The surface covered by this nanobody was a patch of loops, strands and a little helix on a Tat pathway signal sequence domain protein from Streptomycetaceae. It offered aromatic rings, a proline, acidic side chains and exposed backbone.

Target sequence: MSRNRARLAAAGAAVALAVTGASGVAVADTAPAAPTGSAVVHENTTFLKDSAVNGLVVIPLPSATPSYDGTAGFSATFPVAGGSVNLPAYYGNVQLGGGLLFINVFTGKSAVFKQLAFSADTWQLTGVPVDGTAPVALLDPAGATTVNRAGTTQTLSAADLQVDAEGAQYVDAKLNTSFFKAGQSVGSFSLTFTAGS

Starting nanobody: EVQLVESGGGVVQPGGSLRLSCAASGFTVDDYVSYWYRQAAGIERELIASIRNEDAGYYVDSVKGRFTISRDNSENTMYLQMNSLRAEDTGLYYCASSKKPKRPKPDIPIYWGQGTLVTVSS

Predicted starting complex, target first:
């Protein structure tokens, strides 16, 4: 039924104040509510072991949160910070909070990405290097994938999350390593996006 | 020139099955999202199923578990398998397709078929 793309309006709100006695509660003319939700990367043990042996550490940065579960292992959760998306129709963009820090302890090199996003247009997770201005495609949801919608909430679950060719080239060069490869599995991916009302 | 041509519609009894086909020309279906839309009388065209690659696909709740979207890249064709058909499934069925860019673009075209009629009646 609905095909509407939710739009995040970031413009300043105009406050309309109705000045009356007991009924003087003004309803402010505010921007639409921001979307909510999260993206979760579930990290696979093989990738974590292989990266550690190669001196590589990947750290989610605030406002992303790392976590560990004895059964499910390590994960990183990135809050939805904005955007609008229609996952069933495969287009739109979700802005994510947090960042990613890559460190090569063998070379002492590092790379930091901020302005993380999921693009449903290109089916990529992207980030902007802090020393650059253009997004780099970092990770690709892949494998068995499920997209659902229930009311204003949309979900994506991908059984695999793979290193994008662009991300591999960029991070290998920045870290002076050859560890990252296009198509390399890092785990699985899920996204929950609830449009603002 | 891009063309999508549906086939496989017809009259079927409740509980029956149909398989809709959508033959594509002017592009390959790999690297594309495939869609099936349905339009019942007096209702706007609605997305009922979509798929990228060979994933599980998306289905609207009213068809989930009964319909299956799929693709055959060797035949450049996409399908909608419709099982356990109900009277409310009656309508025009449209296939559609969109190529996903490697970089964001402002105008991503969607190509539409002509529609094929499915009538579920006893």
């Amino acid at each position: 039924m609905s095909r509407n793309r939710a739009r995040l309006a970031a413009a300043g709100a105009a406050v309309a104040l109705a000045v009356t006695g007991a009924s003087g509660v003004a309803v402010a003319d505010t921007a639409p509510a921001a979307p909510t939700g999260s993206a979760v990367v579930h990290e696979n043990t093989t990738f974590l072991k292989d990266s550690a042996v190669n001196g590589l550490v990947v750290i989610p940065l605030p406002s992303a949160t790392p976590s560990y579960d004895g059964t499910a292992g390590f994960s990183a959760t990135f809050p939805v910070a904005g955007g609008s998306v229609n996952l069933p129709a495969y287009y739109g963009n979700v802005q994510l909070g947090g960042g990613l820090l890559f460190i090569n302890v063998f070379t002492g090199k590092s790379a930091v990405f901020k302005q993380l996003a999921f693009s449903a247009d290109t089916w990529q997770l992207t980030g902007v290097p802090v020393d650059g201005t253009a997004p780099v495609a970092l990770l690709d949801p892949a494998g068995a994938t499920t997209v659902n919608r229930a009311g204003t909430t949309q979900t994506l679950s991908a059984a695999d999350l793979q290193v994008d060719a662009e991300g591999a080239q960029y991070v290998d060069a920045k870290l002076n390593t050859s560890f990252f490869k296009a198509g390399q599995s890092v785990g699985s991916f899920s996204l929950t996006f609830t449009a603002g009302s | 020139e891009v063309q999508l041509v549906e086939s496989g519609g017809g009259v079927v009894q409740p509980g029956g099955s149909l398989r809709l086909s959508c033959a594509a020309s002017g592009f390959t279906v790999d690297d594309y999202v495939s869609y099936w839309y349905r339009q019942a009388a007096g209702i706007e065209r609605e997305l009922i199923a979509s798929i990228r690659n060979e994933d599980a696909g998306y289905y609207v709740d009213s068809v989930k578990g009964r319909f299956t979207i799929s693709r055959d890249n060797s035949e450049n064709t996409m399908y909608l398998q419709m099982n356990s058909l109900r009277a409310e499934d009656t309508g025009l069925y449209y296939c559609a397709s969109s190529k996903k860019p490697k970089r964001p673009k402002p105008d991503i075209p969607i190509y539409w078929g002509q529609g094929t009629l499915v009538t579920v009646s006893s």

Numbering runs sequentially along each chain and follows no antibody scheme. All structures and effects on binding were computational predictions, with nothing measured.

In the starting model, the binder's V33 and Y35 in CDR1 met target Y90 and A89, respectively. CDR2 spanned target P88, Y90, W123, T145 and N148, helped by framework residues L47 and K64. CDR3 reached target Y90, D121, T122 and E166. Each round was compared with the parent sequence, meaning the best design up to that point.

## Round 1: positions 50 and 58

Carrying S to T at position 50 and Y to F at position 58, both in CDR2, the binder was predicted to bind far worse than the parent sequence. S50 had hydrogen bonded to the backbone of target P88, while Y58 lay against target P88 and N148. The variant could not be placed reliably, so the added methyl, the missing hydroxyl or both may have mattered.

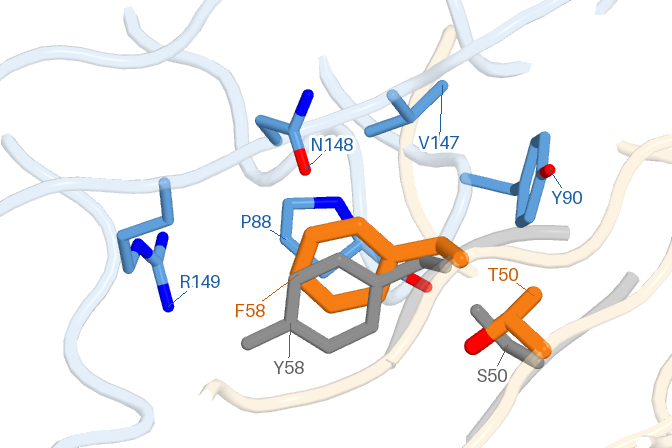
S to T at 50 and Y to F at 58, overlaid on the earlier pose, with old side chains gray, new ones orange and target residues, including P88 and N148, blue. The close-ups each come from a single predicted structure, whose polar contacts are dashed; only those that persist from model to model count as bonds in the text.

## Round 2: position 103

After R to Y at position 103 in CDR3, the binder was expected to hold the target much more loosely. The arginine had formed a salt bridge with target E166, which a neutral tyrosine cannot do. Losing that pairing plausibly hurt this parent, though there was no dependable pose to check.

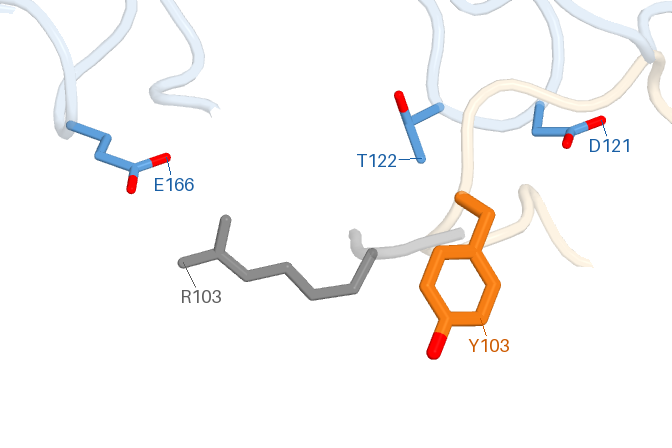
R to Y at 103, overlaid on the earlier pose near target D121, T122 and E166.

## Round 3: positions 50 and 52

S to F at position 50 with R to A at position 52 likely made a far poorer binder. In CDR2, phenylalanine removed the hydroxyl that had bonded to target P88, and alanine removed the long side chain resting on target Y90 and W123. Either loss could explain why no convincing complex emerged.

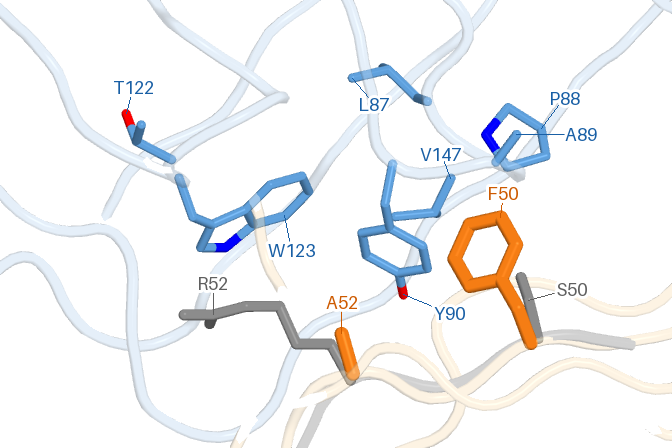
S to F at 50 and R to A at 52, overlaid on the earlier pose by target P88, Y90 and W123.

## Round 4: position 102

Following K to P at position 102 in CDR3, predicted affinity fell sharply and the pose became uncertain. The lysine had only grazed target T122 and Q124, so lost contacts explained little. Proline may have restricted the loop's shape, or the positive charge may have been useful near an acidic surface.

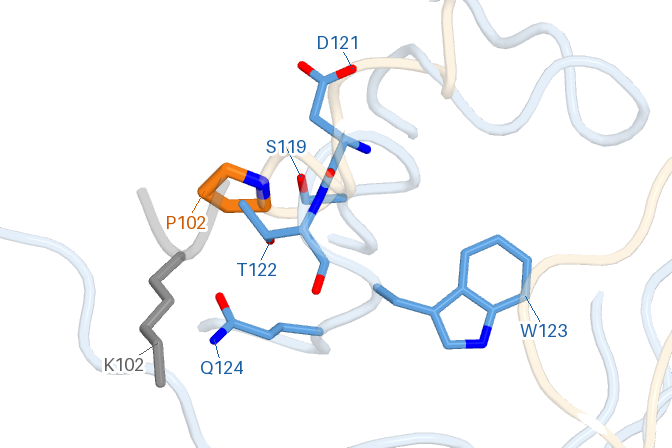
K to P at 102, overlaid on the earlier pose beside target D121, T122 and Q124.

## Round 5: position 33

The variant with V to I at position 33 in CDR1 was expected to bind more strongly, and it became the parent sequence. Both side chains rested on target Y90, but with the extra carbon the pose shifted. Binder R52 gained a hydrogen bond to the backbone of target D121, P101 settled against that aspartate, and the K105 backbone bonded to it too. These contacts apparently outweighed the loss of the salt bridge between R103 and target E166.

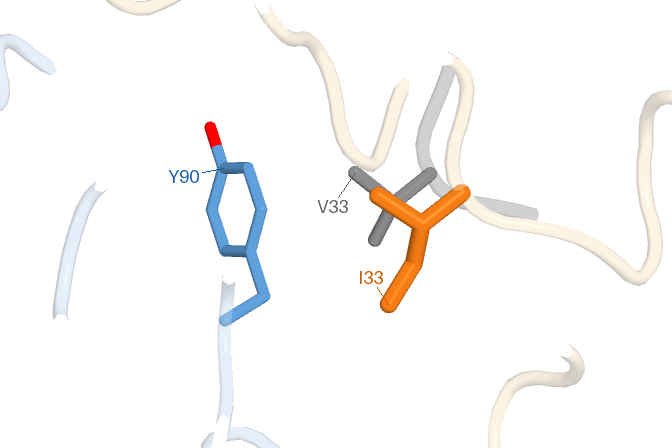
V to I at 33, beside target Y90.

## Round 6: positions 50 and 55

According to the prediction, S to L at position 50 and D to V at position 55 made the binder much worse at holding the target, leaving no reliable pose. D55 in CDR2 had only brushed target G143 and T145. Leucine's inability to hydrogen bond with target P88 was the more obvious suspect, although the pair did not isolate it.

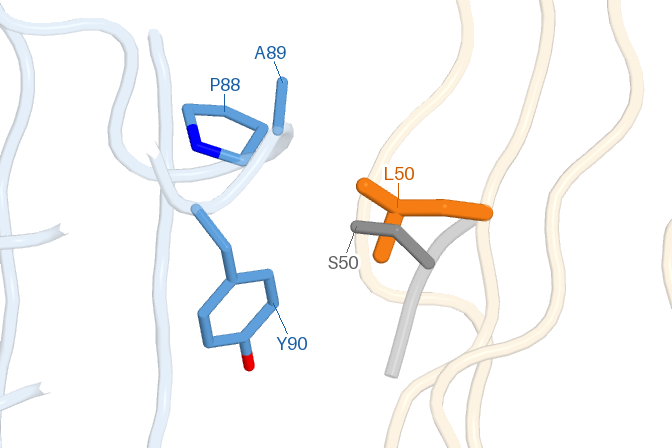
S to L at 50, with target P88, A89 and Y90.

## Round 7: positions 55 and 58

With D to S at position 55 and Y to D at position 58, modelled binding was far worse than the parent's. Y58 had covered target P88, V147 and N148, whereas D55 made only light contact. No trustworthy structure resulted, but putting a short, charged side chain where a ring had met proline and valine was probably costly.

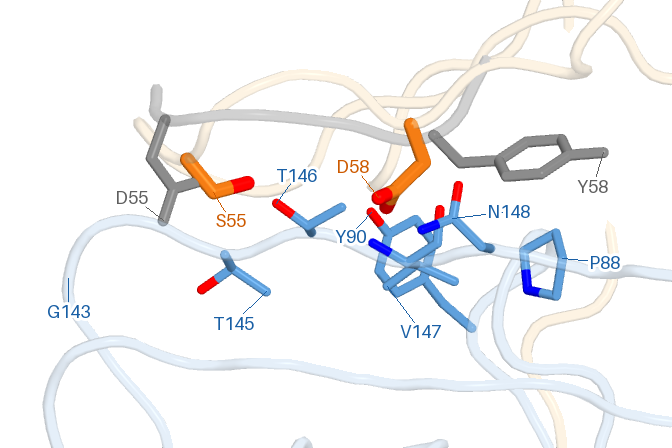
D to S at 55 and Y to D at 58, overlaid on the earlier pose near target P88, T145, V147 and N148.

## Round 8: positions 57 and 101

After G to K at position 57 in CDR2 and P to Q at position 101 in CDR3, the computed grip was much looser, with no settled placement. G57 had sat at the edge of target Y90, T145 and V147, and P101 against target D121. Lysine's charge may have suited that site poorly, or CDR3 may have needed proline's rigidity.

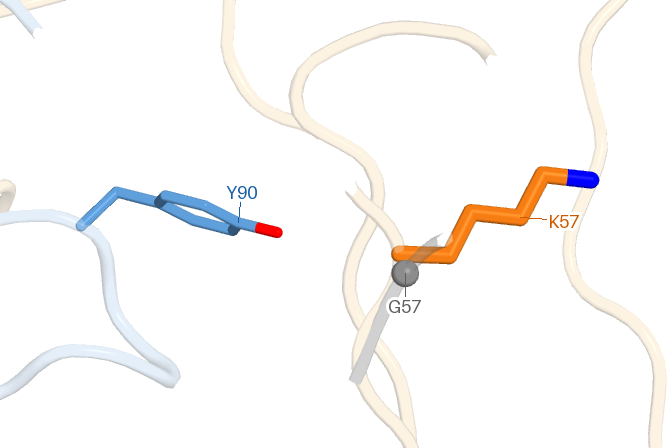
G to K at 57, overlaid on the earlier pose next to target Y90.

## Round 9: positions 98 and 101

S to T at position 98 with P to R at position 101, both in CDR3, gave what was predicted to be a far poorer binder. Position 98 had no lasting target contact before or after. Arginine might seem a natural partner for target D121, but the binder adopted a different pose, in which R101 found no steady partner to replace proline's contact.

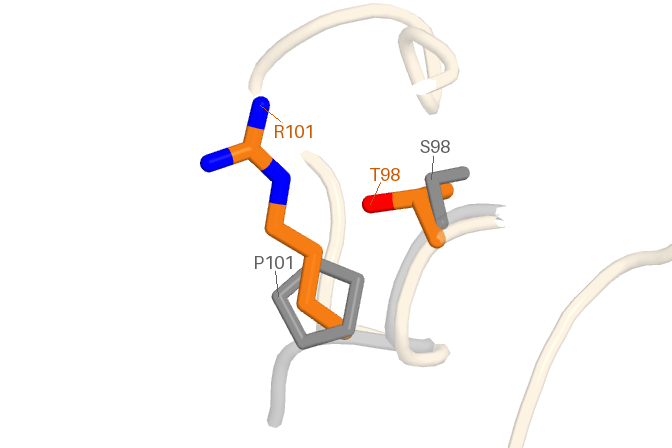
S to T at 98 and P to R at 101, with the old binder overlaid on the new pose and no target residue close enough to draw.

## Round 10: positions 50 and 104

Following S to G at position 50 and P to Q at position 104, computed affinity dropped steeply. S50 had bonded to target P88, and P104 in CDR3 had leaned on target D121 and T122. Both substitutions also allow more backbone freedom, which could have contributed to the lack of a well-defined pose.

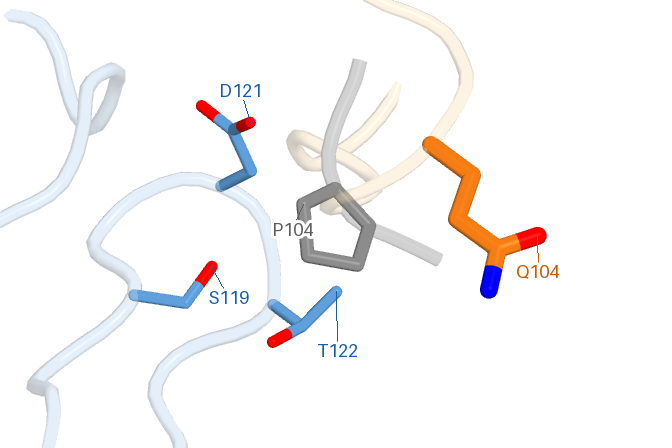
P to Q at 104, overlaid on the earlier pose by target S119, D121 and T122.

## Round 11: positions 50 and 103

The variant with S to Y at position 50 and R to K at position 103 was expected to bind far more weakly and could not be positioned with confidence. R103 only skimmed target T122 in this parent, and lysine kept its charge. Suspicion therefore fell mainly on fitting a tyrosine into serine's space beside target P88.

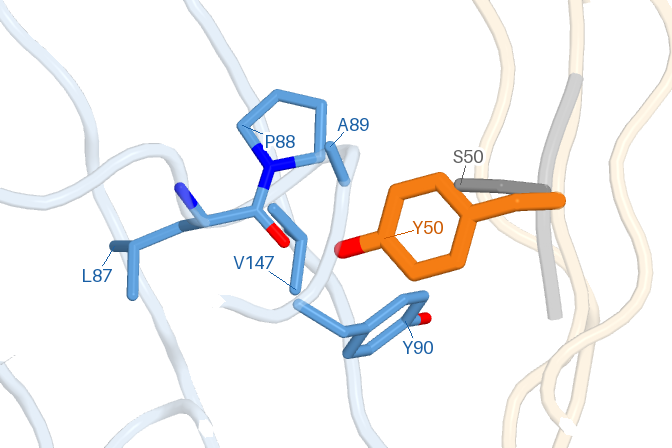
S to Y at 50, overlaid on the earlier pose among target P88, A89, Y90 and V147.

## Round 12: positions 52 and 107

By the prediction, R to H at position 52 and D to E at position 107 left the binder much worse at holding on. D107 in CDR3 had no regular target contact, but R52 had lain against target Y90 and W123 while bonding to the backbone of target D121 and T122. Histidine probably lacked the reach for both jobs, though the variant's pose was too uncertain to tell.

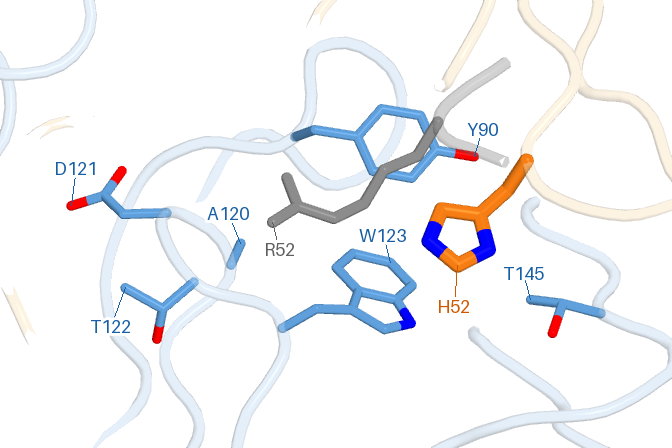
R to H at 52, with target Y90, D121, T122 and W123.

## Round 13: positions 57 and 105

Carrying G to T at position 57 in CDR2 and K to V at position 105 in CDR3, the binder was predicted to bind far better, and both substitutions were kept. Where glycine had hardly touched the target, T57 made a backbone-to-backbone hydrogen bond with target V147. Binder S50 gained hydrogen bonds to target Y90, and L47 met target A89. V105 only grazed target D121, to which the lysine's backbone had bonded. The contacts suggested a better-seated CDR2, perhaps because threonine favors an extended backbone, but neither substitution was tried alone.

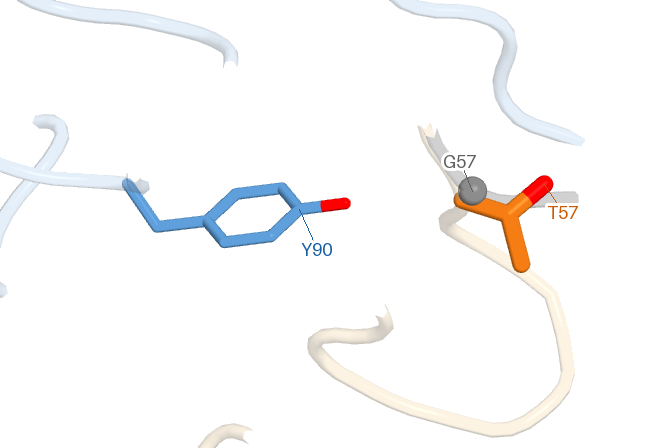
G to T at 57 near target Y90, with the old binder overlaid on the new pose.

## Round 14: positions 55 and 107

After D to A at position 55 and D to S at position 107, the modelled hold was about as tight as that of the parent sequence, which stayed in place. A55 lost aspartate's contact with target G143 but kept the main-chain hydrogen bond with target T145, an interaction that needs no particular side chain. Position 107 still made no steady contact.

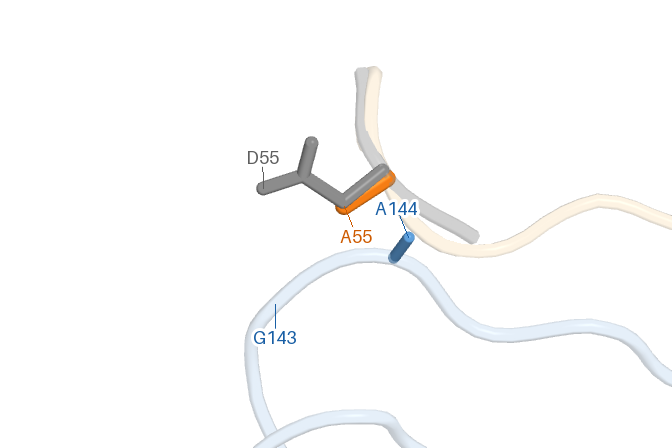
D to A at 55, beside target G143 and A144.

## Round 15: positions 33 and 109

I to V at position 33 with P to K at position 109 in CDR3 yielded a better predicted binder, which became the parent sequence. The restored valine still rested on target Y90, and neither residue at 109 steadily touched the target. The pose shifted, bringing binder I108 onto target Y91. Target Y90 gained packing from A56 and a hydrogen bond from the T57 backbone, while losing its bonds to S50 and the A56 backbone. Removing proline may have freed neighboring I108, but the two substitutions could not be separated.

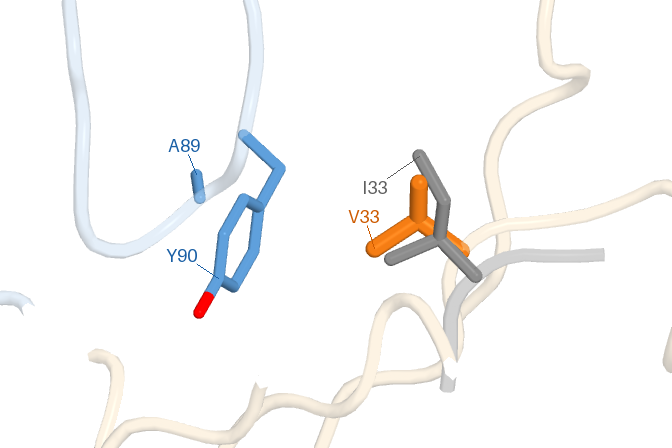
I to V at 33, with target A89 and Y90.

## Round 16: positions 57 and 104

Following T to F at position 57 and P to Y at position 104, predicted affinity decreased. F57 kept the backbone hydrogen bond to target Y90. Y104 traded proline's contact with target T122 for target G92, N93 and D121, the pose moved, and the V105 backbone lost a bond it had made to target D121 in the parent. The ring's wider reach apparently did not repay the disturbance.

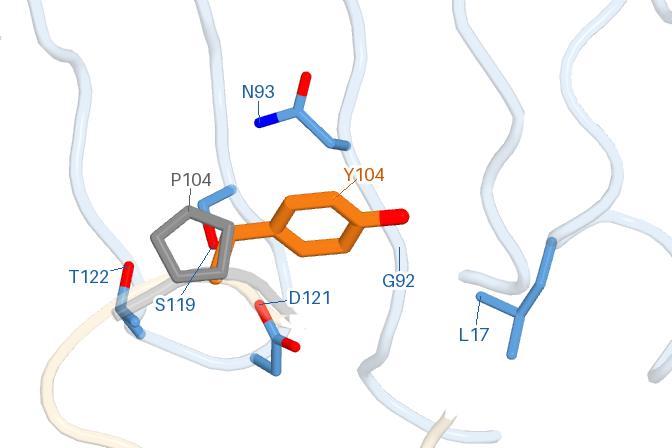
P to Y at 104 near target G92, N93, D121 and T122, with the old binder overlaid on the new pose.

## Round 17: position 55

The variant with D to N at position 55 was expected to bind on par with the parent sequence and was not adopted. Asparagine, similar in shape but neutral, preserved both the contact with target G143 and the backbone bond with target T145. The negative charge therefore seemed dispensable.

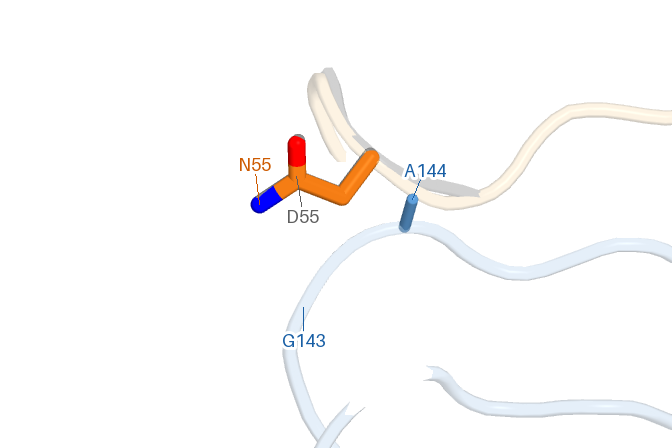
D to N at 55, next to target G143 and A144.

## Round 18: positions 57 and 103

According to the prediction, T to M at position 57 and R to T at position 103 made the binder no better or worse at holding the target, so the parent sequence stood. M57 retained the backbone bond to target Y90, and T103 brushed target T122 just as arginine had. With no salt bridge left to lose, position 103 seemed more forgiving than in round 2.

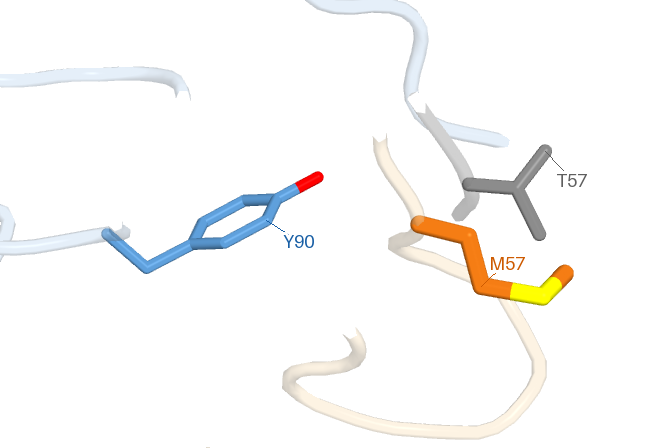
T to M at 57, beside target Y90.

## What this target wanted

The best design came from round 15 and was predicted to bind far better than the start. It carried G to T at position 57, K to V at position 105 and P to K at position 109, with position 33 back at valine.

Final nanobody: EVQLVESGGGVVQPGGSLRLSCAASGFTVDDYVSYWYRQAAGIERELIASIRNEDATYYVDSVKGRFTISRDNSENTMYLQMNSLRAEDTGLYYCASSKKPKRPVPDIKIYWGQGTLVTVSS

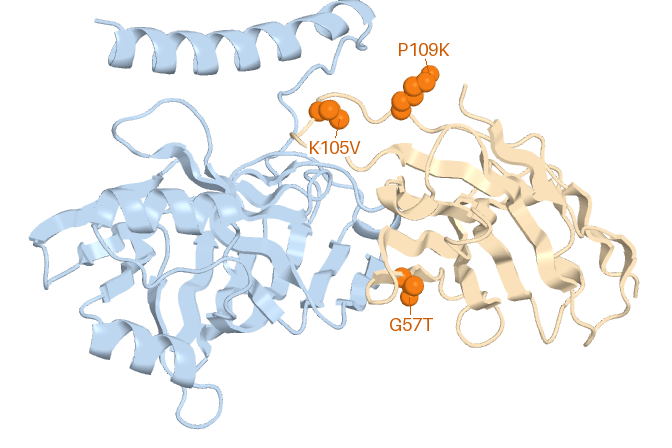
The final complex, with the target pale blue, the binder pale orange and side chains that differ from the start as orange spheres.

The predictions favored a binder gathered around target P88, A89 and Y90. That meant an aliphatic side chain at binder position 33, a small hydrogen bond donor at 50, a long arginine at 52 spanning target Y90, W123 and the D121 backbone, and a tyrosine at 58 over target P88 and V147. Binder Y35, L47 and K64 also made contacts but were never varied.

Positions 55 and 57 worked largely through their backbones. In the later parents, aspartate, asparagine or alanine served at 55, and threonine or methionine at 57. In CDR3, the favored arrangement kept prolines at 101 and 104 against target D121 and T122, the V105 backbone bonded to target D121, and I108 on target Y91.

The predictions argued against replacing binder S50, R52, Y58, P101 or P104, though all of that evidence came from paired substitutions. Proline at 102 and tyrosine at 103 were each strongly disfavored on their own in the starting design.